Biochemist: The target is a glycosyltransferase family 2 protein from Gammaproteobacteria.

Target sequence: MRCALVIPTRNAGAHLDRLLPALAAQRRQPDSILVVDSRSSDDTVERFRAFGARVEVIEPASFNHGGTRRWASQQVEADALVYLS

Starting minibinder: MKKEKFLVEFVLELFEMMLAIPFDDGDIEIEIHNKDDPGSDPPFRISYSPKRGKVLYSYNGGEPKELDVKTEEGRKKAFKALDEALKEALKI

In silico complex, binder last:
């Protein structure tokens, strides 16, 4: 089973100092990480990319929980999707 | 095989991380979806409210269940309850 971690985000810079090391320390690693960014104005995108995540930037007005989840599932090769928001 | 067990362990480790990070601006959610139906209601959902010290979880269309995670005892019970619920939802 392939597992993808999907992280919808916007302006998460204040949280990344804790989140990124914690993700790196997971004993169980996902096969891929997809970040769906609603056009962050801080360093969120740069930091996720430096971490090794694929980052897709979308317009905030196009964000829709069901539609965004469906779109994200089409962007990854995985059997299970785990969303962290 | 053990693939579903991997997913259970991964989600429980995410939950542990979620409890450890001092978020202060809202609830944090973990949702597990099968790729075949990613836009529907999630097969499993966990929501953590740091301000209330509560976790809600639901799966298979059932009523949300609430866990108190303010104390170490409550967190241990929460991990046990979530482990059992995840195994049931993933049929292992």
């Amino acid at each position: 089973m392939r597992c993808a971690l999907v992280i919808p985000t916007r302006n998460a810079g204040a949280h990344l100092d804790r989140l990124l090391p914690a993700l790196a320390a997971q004993r169980r690693q996902p096969d891929s990480i997809l970040v769906v960014d609603s056009r962050s104005s801080d360093d969120t995108v740069e930091r996720f990319r430096a971490f090794g995540a694929r980052v897709e930037v979308i317009e905030p007005a196009s964000f829709n929980h069901g539609g965004t989840r469906r779109w994200a599932s089409q962007q990854v090769e995985a059997d299970a999707l785990v969303y962290l928001s | 095989m053990k693939k579903e067990k991997f997913l259970v362990e991964f989600v429980l480790e995410l939950f542990e991380m979620m409890l450890a990070i001092p978020f202060d601006d809202g609830d944090i959610e973990i949702e597990i979806h099968n790729k075949d139906d990613p836009g529907s209601d999630p097969p499993f959902r966990i929501s953590y409210s740091p301000k209330r010290g509560k976790v809600l979880y639901s799966y298979n269309g059932g009523e949300p269940k609430e866990l108190d995670v303010k104390t170490e005892e409550g967190r241990k019970k929460a991990f046990k309850a979530l482990d059992e619920a995840l195994k049931e939802a993933l049929k292992i």

All structures and binding outcomes here are computed predictions, not measurements.

What does Glu29→Thr/Glu31→Ala/His33→Phe do to the binder?

Structural biologist: It is predicted to be neutral, so the start remains the working design. These strand positions keep their backbone hydrogen bonds to target Ser85, Tyr83 and Leu81, although the salt bridge from position 31 to target Arg69 goes. Pairing through the backbone may explain the tolerance.

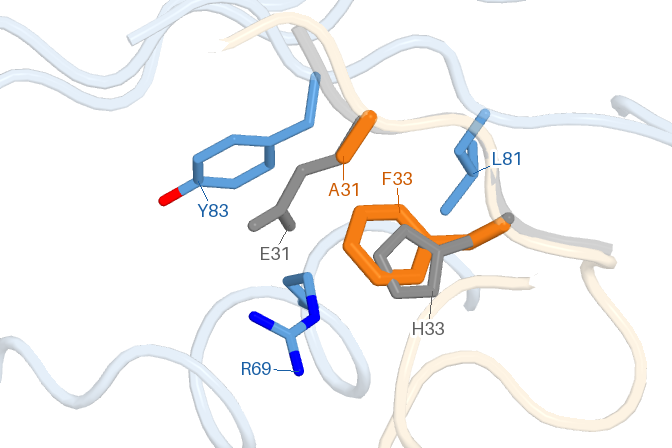
His33→Phe and Glu31→Ala, old side chains gray and new orange, with target Arg69, Leu81 and Tyr83 in blue. Only one of the repeated predictions is pictured each time, with dashes for its possible hydrogen bonds; a bond that most other predictions lack is treated as absent in the text.

Biochemist: And Ile28→Thr, on the same strand?

Structural biologist: That ranks better and is carried forward. Isoleucine grazes target Leu84 and Ser85, the smaller, more polar threonine only Ser85. These contacts don't explain the gain.

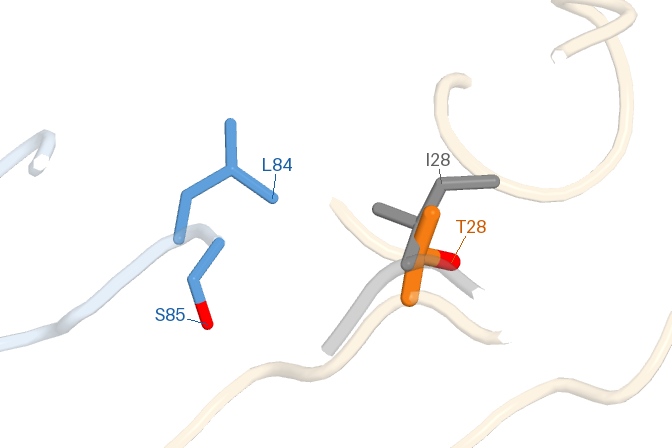
Ile28→Thr beside target Leu84 and Ser85.

Biochemist: What about Phe10→His/Glu13→Arg/Asp25→Asn?

Structural biologist: It ranks worse than the working design. In the binder's first helix, His10 loses phenylalanine's packing against target Cys3, Leu5 and Val82, while Arg13 brings positive charge near target Arg27. Either could hurt. Loop position 25 makes no lasting contact in either form.

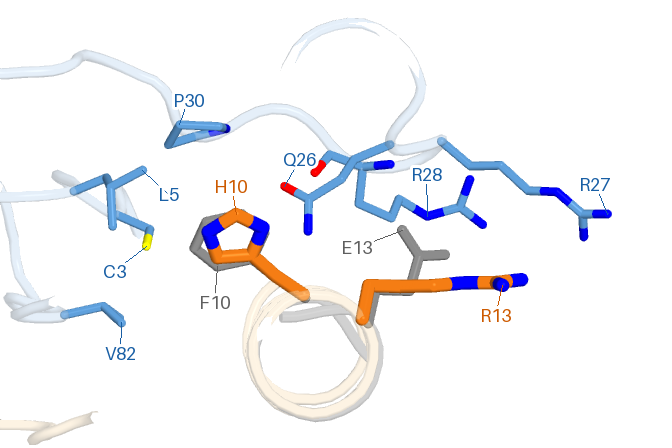
Phe10→His and Glu13→Arg with target Cys3, Leu5, Arg27, Arg28 and Val82.

Biochemist: How does Gly26→Arg/Glu29→Thr/Pro38→Ile fare?

Structural biologist: It ranks better and becomes the working design. Two previously detached loop positions now make light contact: Arg26 with target His15, and Ile38 with target Arg70, Ser73 and Leu81. Thr29 keeps the backbone bond to target Ser85. No single mutation can take the credit.

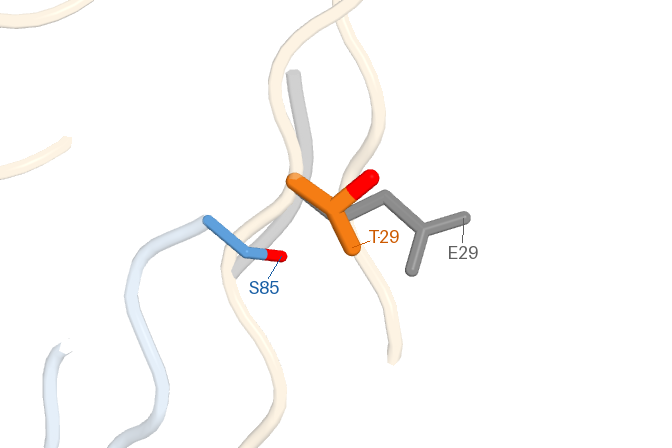
Glu29→Thr beside target Ser85.

Biochemist: And Glu9→Asp, in the helix?

Structural biologist: The ranking hardly moves, so Glu9 stays. The shorter acid still lies against target Arg28 and keeps the salt bridge.

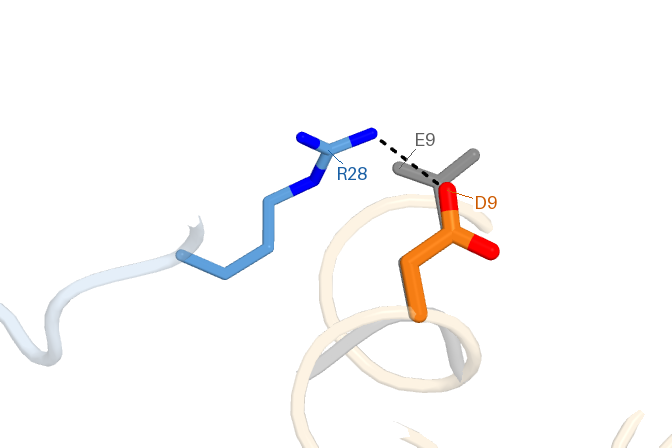
Glu9→Asp beside target Arg28.

Biochemist: What does Lys3→Arg/Phe6→Trp do?

Structural biologist: The pair is predicted to be beneficial, and both are kept. Arg3 rests against target Met1, as lysine does. Trp6 extends the helix's packing from target Arg28 to Cys3 and Gln29, plausibly through its larger ring. The salt bridge to target Arg28 also shifts from binder Glu9 to Glu13.

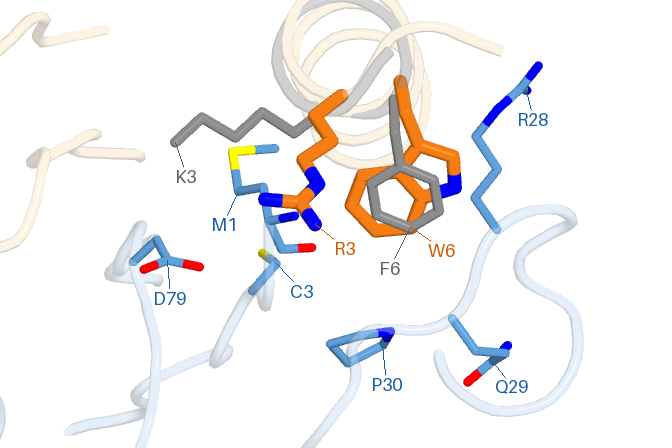
Lys3→Arg/Phe6→Trp with target Met1, Cys3, Arg28 and Gln29.

Biochemist: How about Trp6→Tyr/Asp27→Ile?

Structural biologist: This design ranks worse. Tyr6 holds target Arg28 but lets go of Cys3 and Gln29. Loop position 27 only brushes target Ser85 either way, so I suspect the smaller ring.

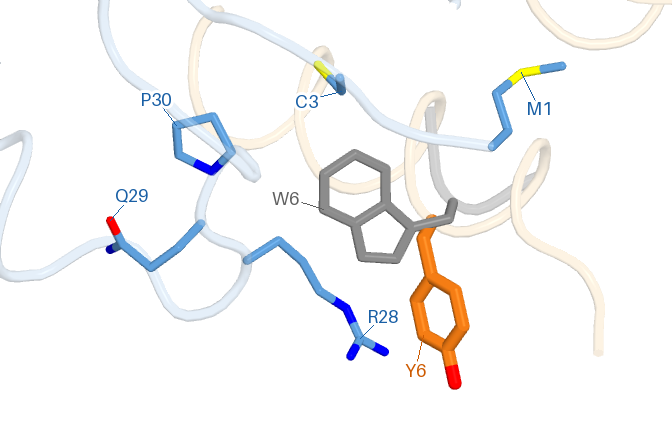
Trp6→Tyr with target Cys3, Arg28 and Gln29.

Biochemist: And Pro22→Glu, in the loop after the helix?

Structural biologist: It is predicted to be neutral and isn't kept. Proline's faint contact with target Arg18 disappears, and glutamate forms no stable salt bridge despite the complementary charge.

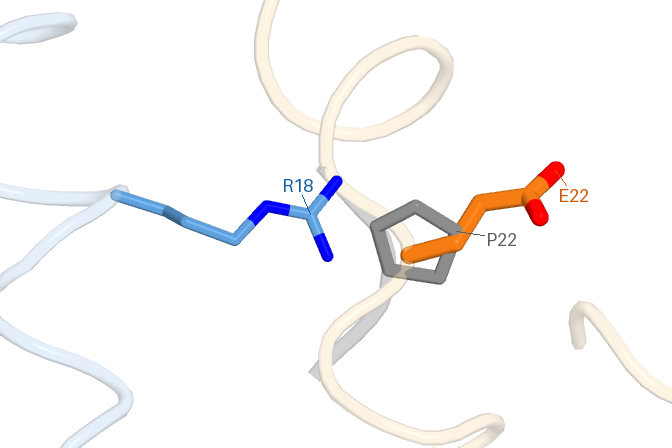
Pro22→Glu beside target Arg18.

Biochemist: What happens with Leu7→Ile/Phe10→Tyr/Glu31→Tyr?

Structural biologist: It ranks worse. Ile7 loosens leucine's packing against target Met1 and Ala80, while both tyrosines retain their predecessors' contacts. Isoleucine's branching may fit poorly, or Tyr10's hydroxyl may not suit the nonpolar patch around target Val82.

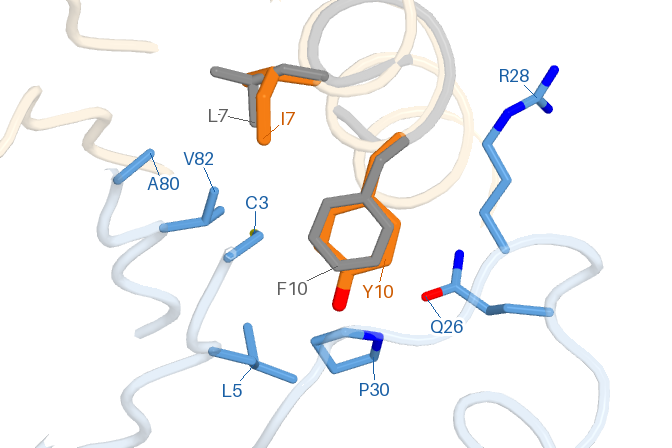
Leu7→Ile and Phe10→Tyr with target Cys3, Pro30, Ala80 and Val82.

Biochemist: And Trp6→Phe/Arg26→Ala?

Structural biologist: That is predicted to be strongly deleterious. Phe6 gives up target Cys3 and Gln29, and Ala26 loses arginine's glancing contact, here with target Ser85. This design alone can't apportion the damage.

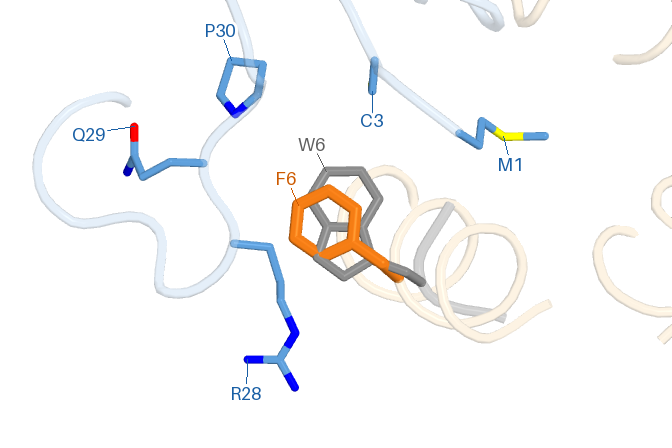
Trp6→Phe with target Cys3, Arg28 and Gln29.

Biochemist: What about Trp6→Phe by itself?

Structural biologist: It ranks worse, though less severely. Packing again shrinks to target Arg28, which supports the value of tryptophan's wider reach. The comparison suggests binder Arg26 matters too, although its sparse contacts don't show why.

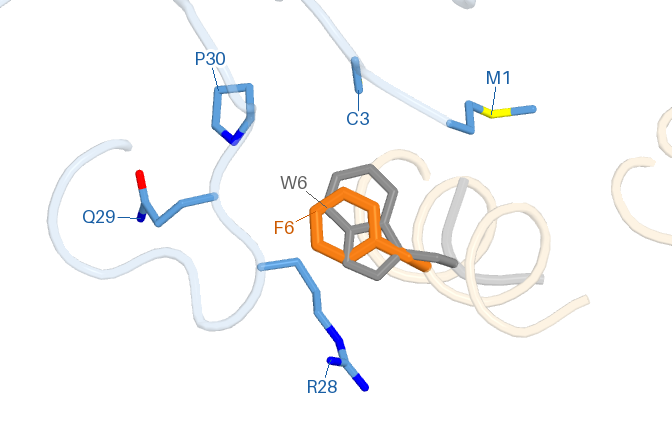
Trp6→Phe amid target Met1, Cys3, Arg28, Gln29 and Pro30.

Biochemist: How does Leu7→Asp/Glu13→Asp do?

Structural biologist: The pair is predicted to be deleterious. Asp7 trades packing against target Met1 and Ala80 for a salt bridge with Arg28. Asp13 pairs with target Arg27 but loses glutamate's hold on Arg28. The new charge pairs apparently don't repay those losses.

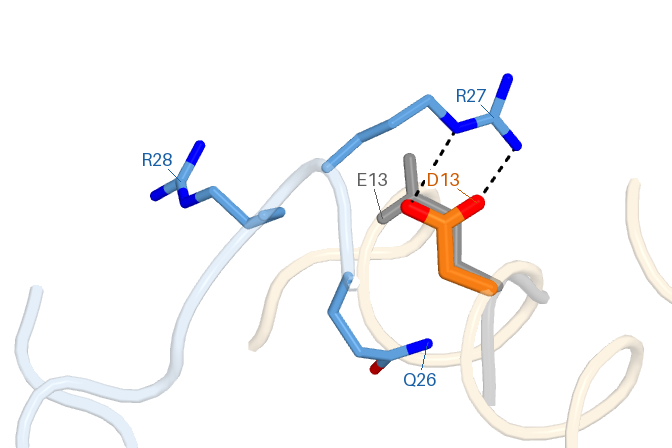
Glu13→Asp with target Gln26, Arg27 and Arg28.

Biochemist: And Glu13→Gln?

Structural biologist: It ranks worse. Glutamine lies against target Arg27 and Arg28 and hydrogen-bonds to their backbone, but cannot form a salt bridge. For a side chain this size, charge seems to help, even though binder Glu9 now pairs with both arginines.

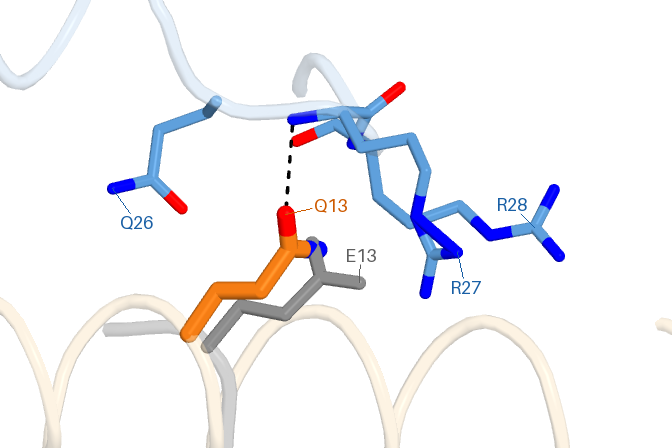
Glu13→Gln with target Gln26, Arg27 and Arg28.

Biochemist: What does Met1→Gln/Glu9→Leu/Gly39→Asp do to the binder?

Structural biologist: It ranks better, and all three mutations join the working design. Loop residue Asp39 turns a marginal contact with target Arg70 into a salt bridge. Leu9 preserves packing against target Arg28, while Gln1 loses methionine's light touch there. The bridge is a plausible cause, but it isn't isolated.

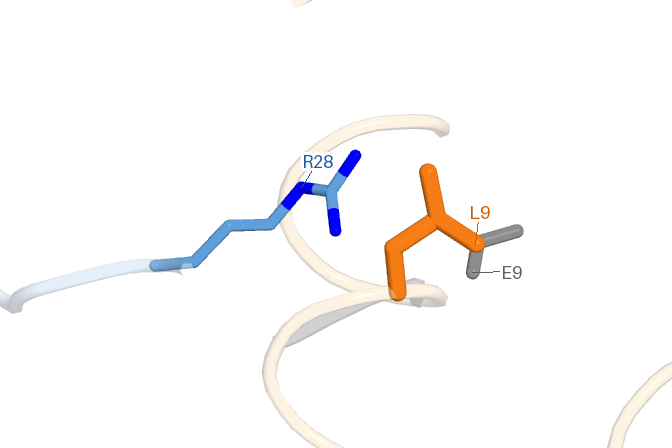
Glu9→Leu beside target Arg28.

Biochemist: How about Phe23→Leu/Ile30→Trp/Asp39→Ala?

Structural biologist: That design ranks far worse. Leu23 adds contact with target Arg18, and Trp30 settles against target Leu84, but Ala39 forfeits the bridge to target Arg70. Binder Met17 and Ile21 also come away from target Leu19, so disturbed hydrophobic packing may share the blame.

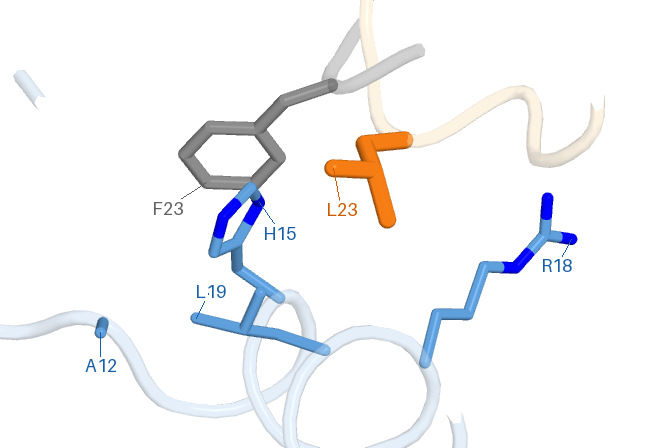
Phe23→Leu with target His15, Arg18 and Leu19.

Biochemist: And Leu14→Tyr/Arg26→Phe/Ile32→Val?

Structural biologist: These are predicted to be strongly deleterious together. Where leucine only skims the target, Tyr14 presses against its Leu19, Leu23 and Leu84. Phe26 gains target His15, and Val32 changes little. However, binder Glu13 and Ile21 lose packing against target Arg28 and Leu19, respectively. The added bulk may displace useful contacts, or losing Arg26 may be costly.

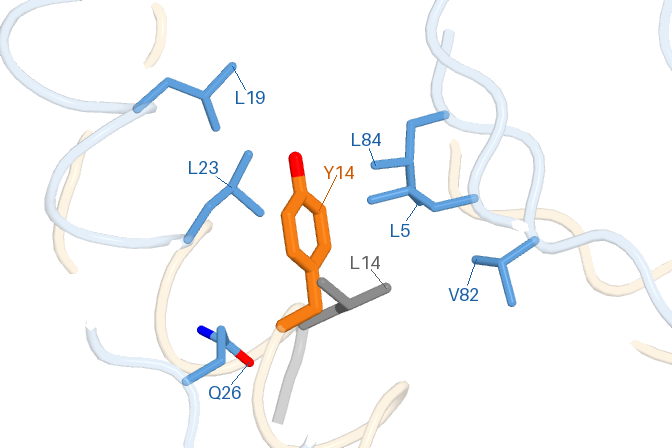
Leu14→Tyr with target Leu19, Leu23 and Leu84.

Biochemist: What about Ile21→Val/Ile38→Arg?

Structural biologist: It ranks about level, so the working design stands. Val21 keeps target Arg18 but loses Leu19, and Arg38 abandons isoleucine's packing against target Arg69, Arg70 and Ser73. The contacts don't explain why these loop losses are tolerated.

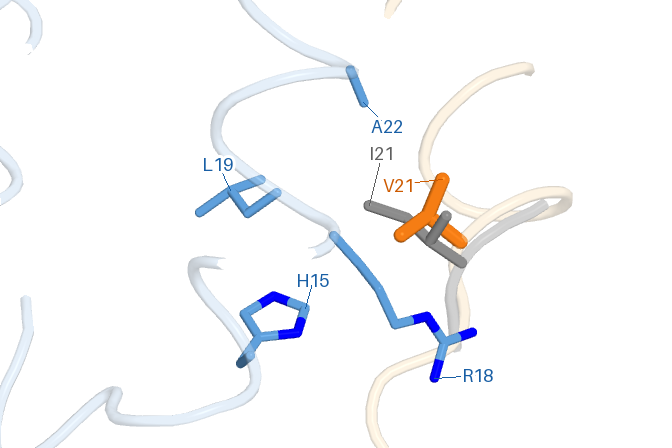
Ile21→Val with target Arg18 and Leu19.

Biochemist: How does Glu13→Gly/Ile32→Lys/Asp39→Asn fare?

Structural biologist: The combination is predicted to be neutral and isn't adopted. Gly13 loses glutamate's contacts with target Arg28, while Lys32 leans on target Val82. Asn39 exchanges the bridge to target Arg70 for hydrogen bonds to Arg69 and the Gly66 backbone. Gains may offset losses, so neither salt bridge looks indispensable.

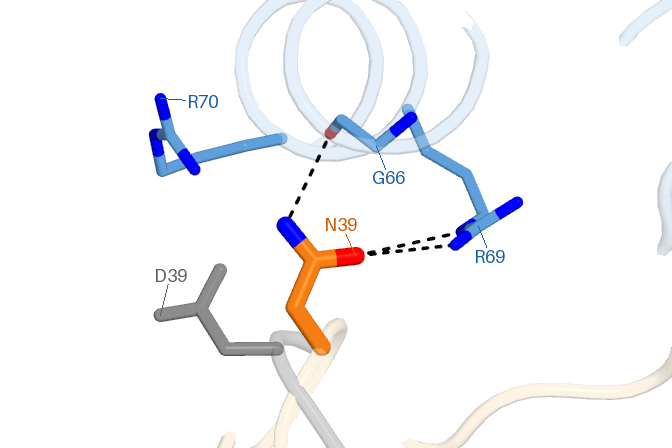
Asp39→Asn with target Gly66, Arg69 and Arg70.

Biochemist: And Ile32→Lys alone?

Structural biologist: The ranking is essentially unchanged, and Ile32 stays. Either residue at this strand position only grazes target Leu81 and Val82, so lysine alone is unlikely to supply the compensation in the previous design.

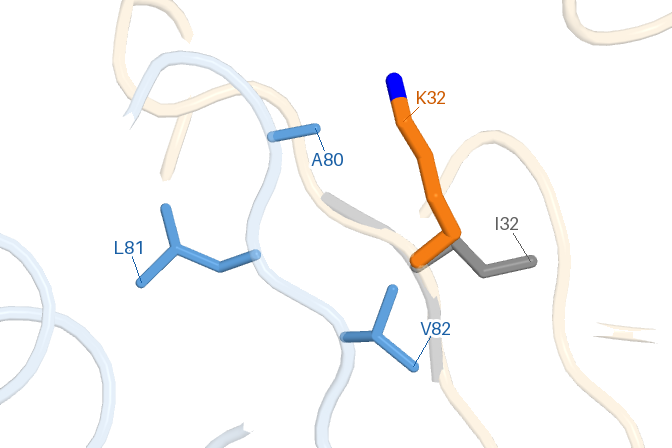
Ile32→Lys with target Ala80, Leu81 and Val82.

Biochemist: Which design comes out best overall?

Structural biologist: The working design, carrying Met1→Gln/Lys3→Arg/Phe6→Trp/Glu9→Leu/Gly26→Arg/Ile28→Thr/Glu29→Thr/Pro38→Ile/Gly39→Asp. It ranks far better than the start, and its interface is predicted with confidence.

Its sequence: QKREKWLVLFVLELFEMMLAIPFDDRDTTIEIHNKDDIDSDPPFRISYSPKRGKVLYSYNGGEPKELDVKTEEGRKKAFKALDEALKEALKI

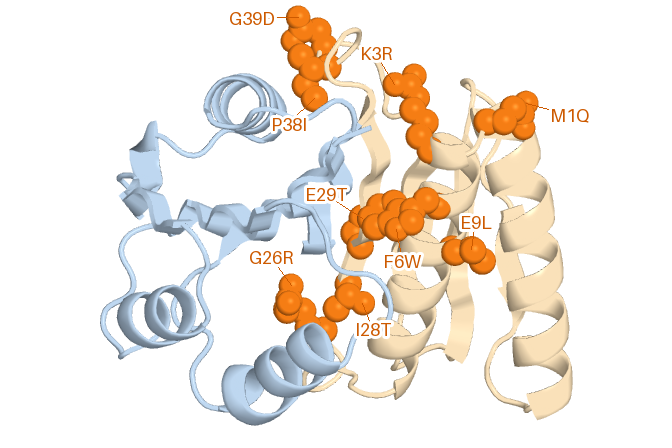
The final complex, target pale blue and binder pale orange, with side chains that differ from the start as orange spheres.

Biochemist: So what does this target want from a binder?

Structural biologist: The predictions favor a helix with Trp6 spanning target Cys3, Arg28 and Gln29, and Glu13 pairing with target Arg28. Single mutations support both, as well as Thr28 on the strand. Nonpolar packing accompanies them: binder Leu7 on target Met1, Phe10 on target Pro30 and Val82, and Met17 on target Leu19 and Leu23.

Binder strand positions 29, 31 and 33 pair with the target through their backbone and accept some side-chain variety. In the loops, the predictions favor Arg26 and an acid or amide at 39 facing target Arg69 and Arg70, though that evidence comes from combined mutations.

They disfavor smaller rings at 6 and glutamine at 13. Less certainly, they argue against replacing Leu7 or Arg26, putting polar rings at 10, or adding bulky aromatics at 14 or 30, where new contacts come with losses elsewhere.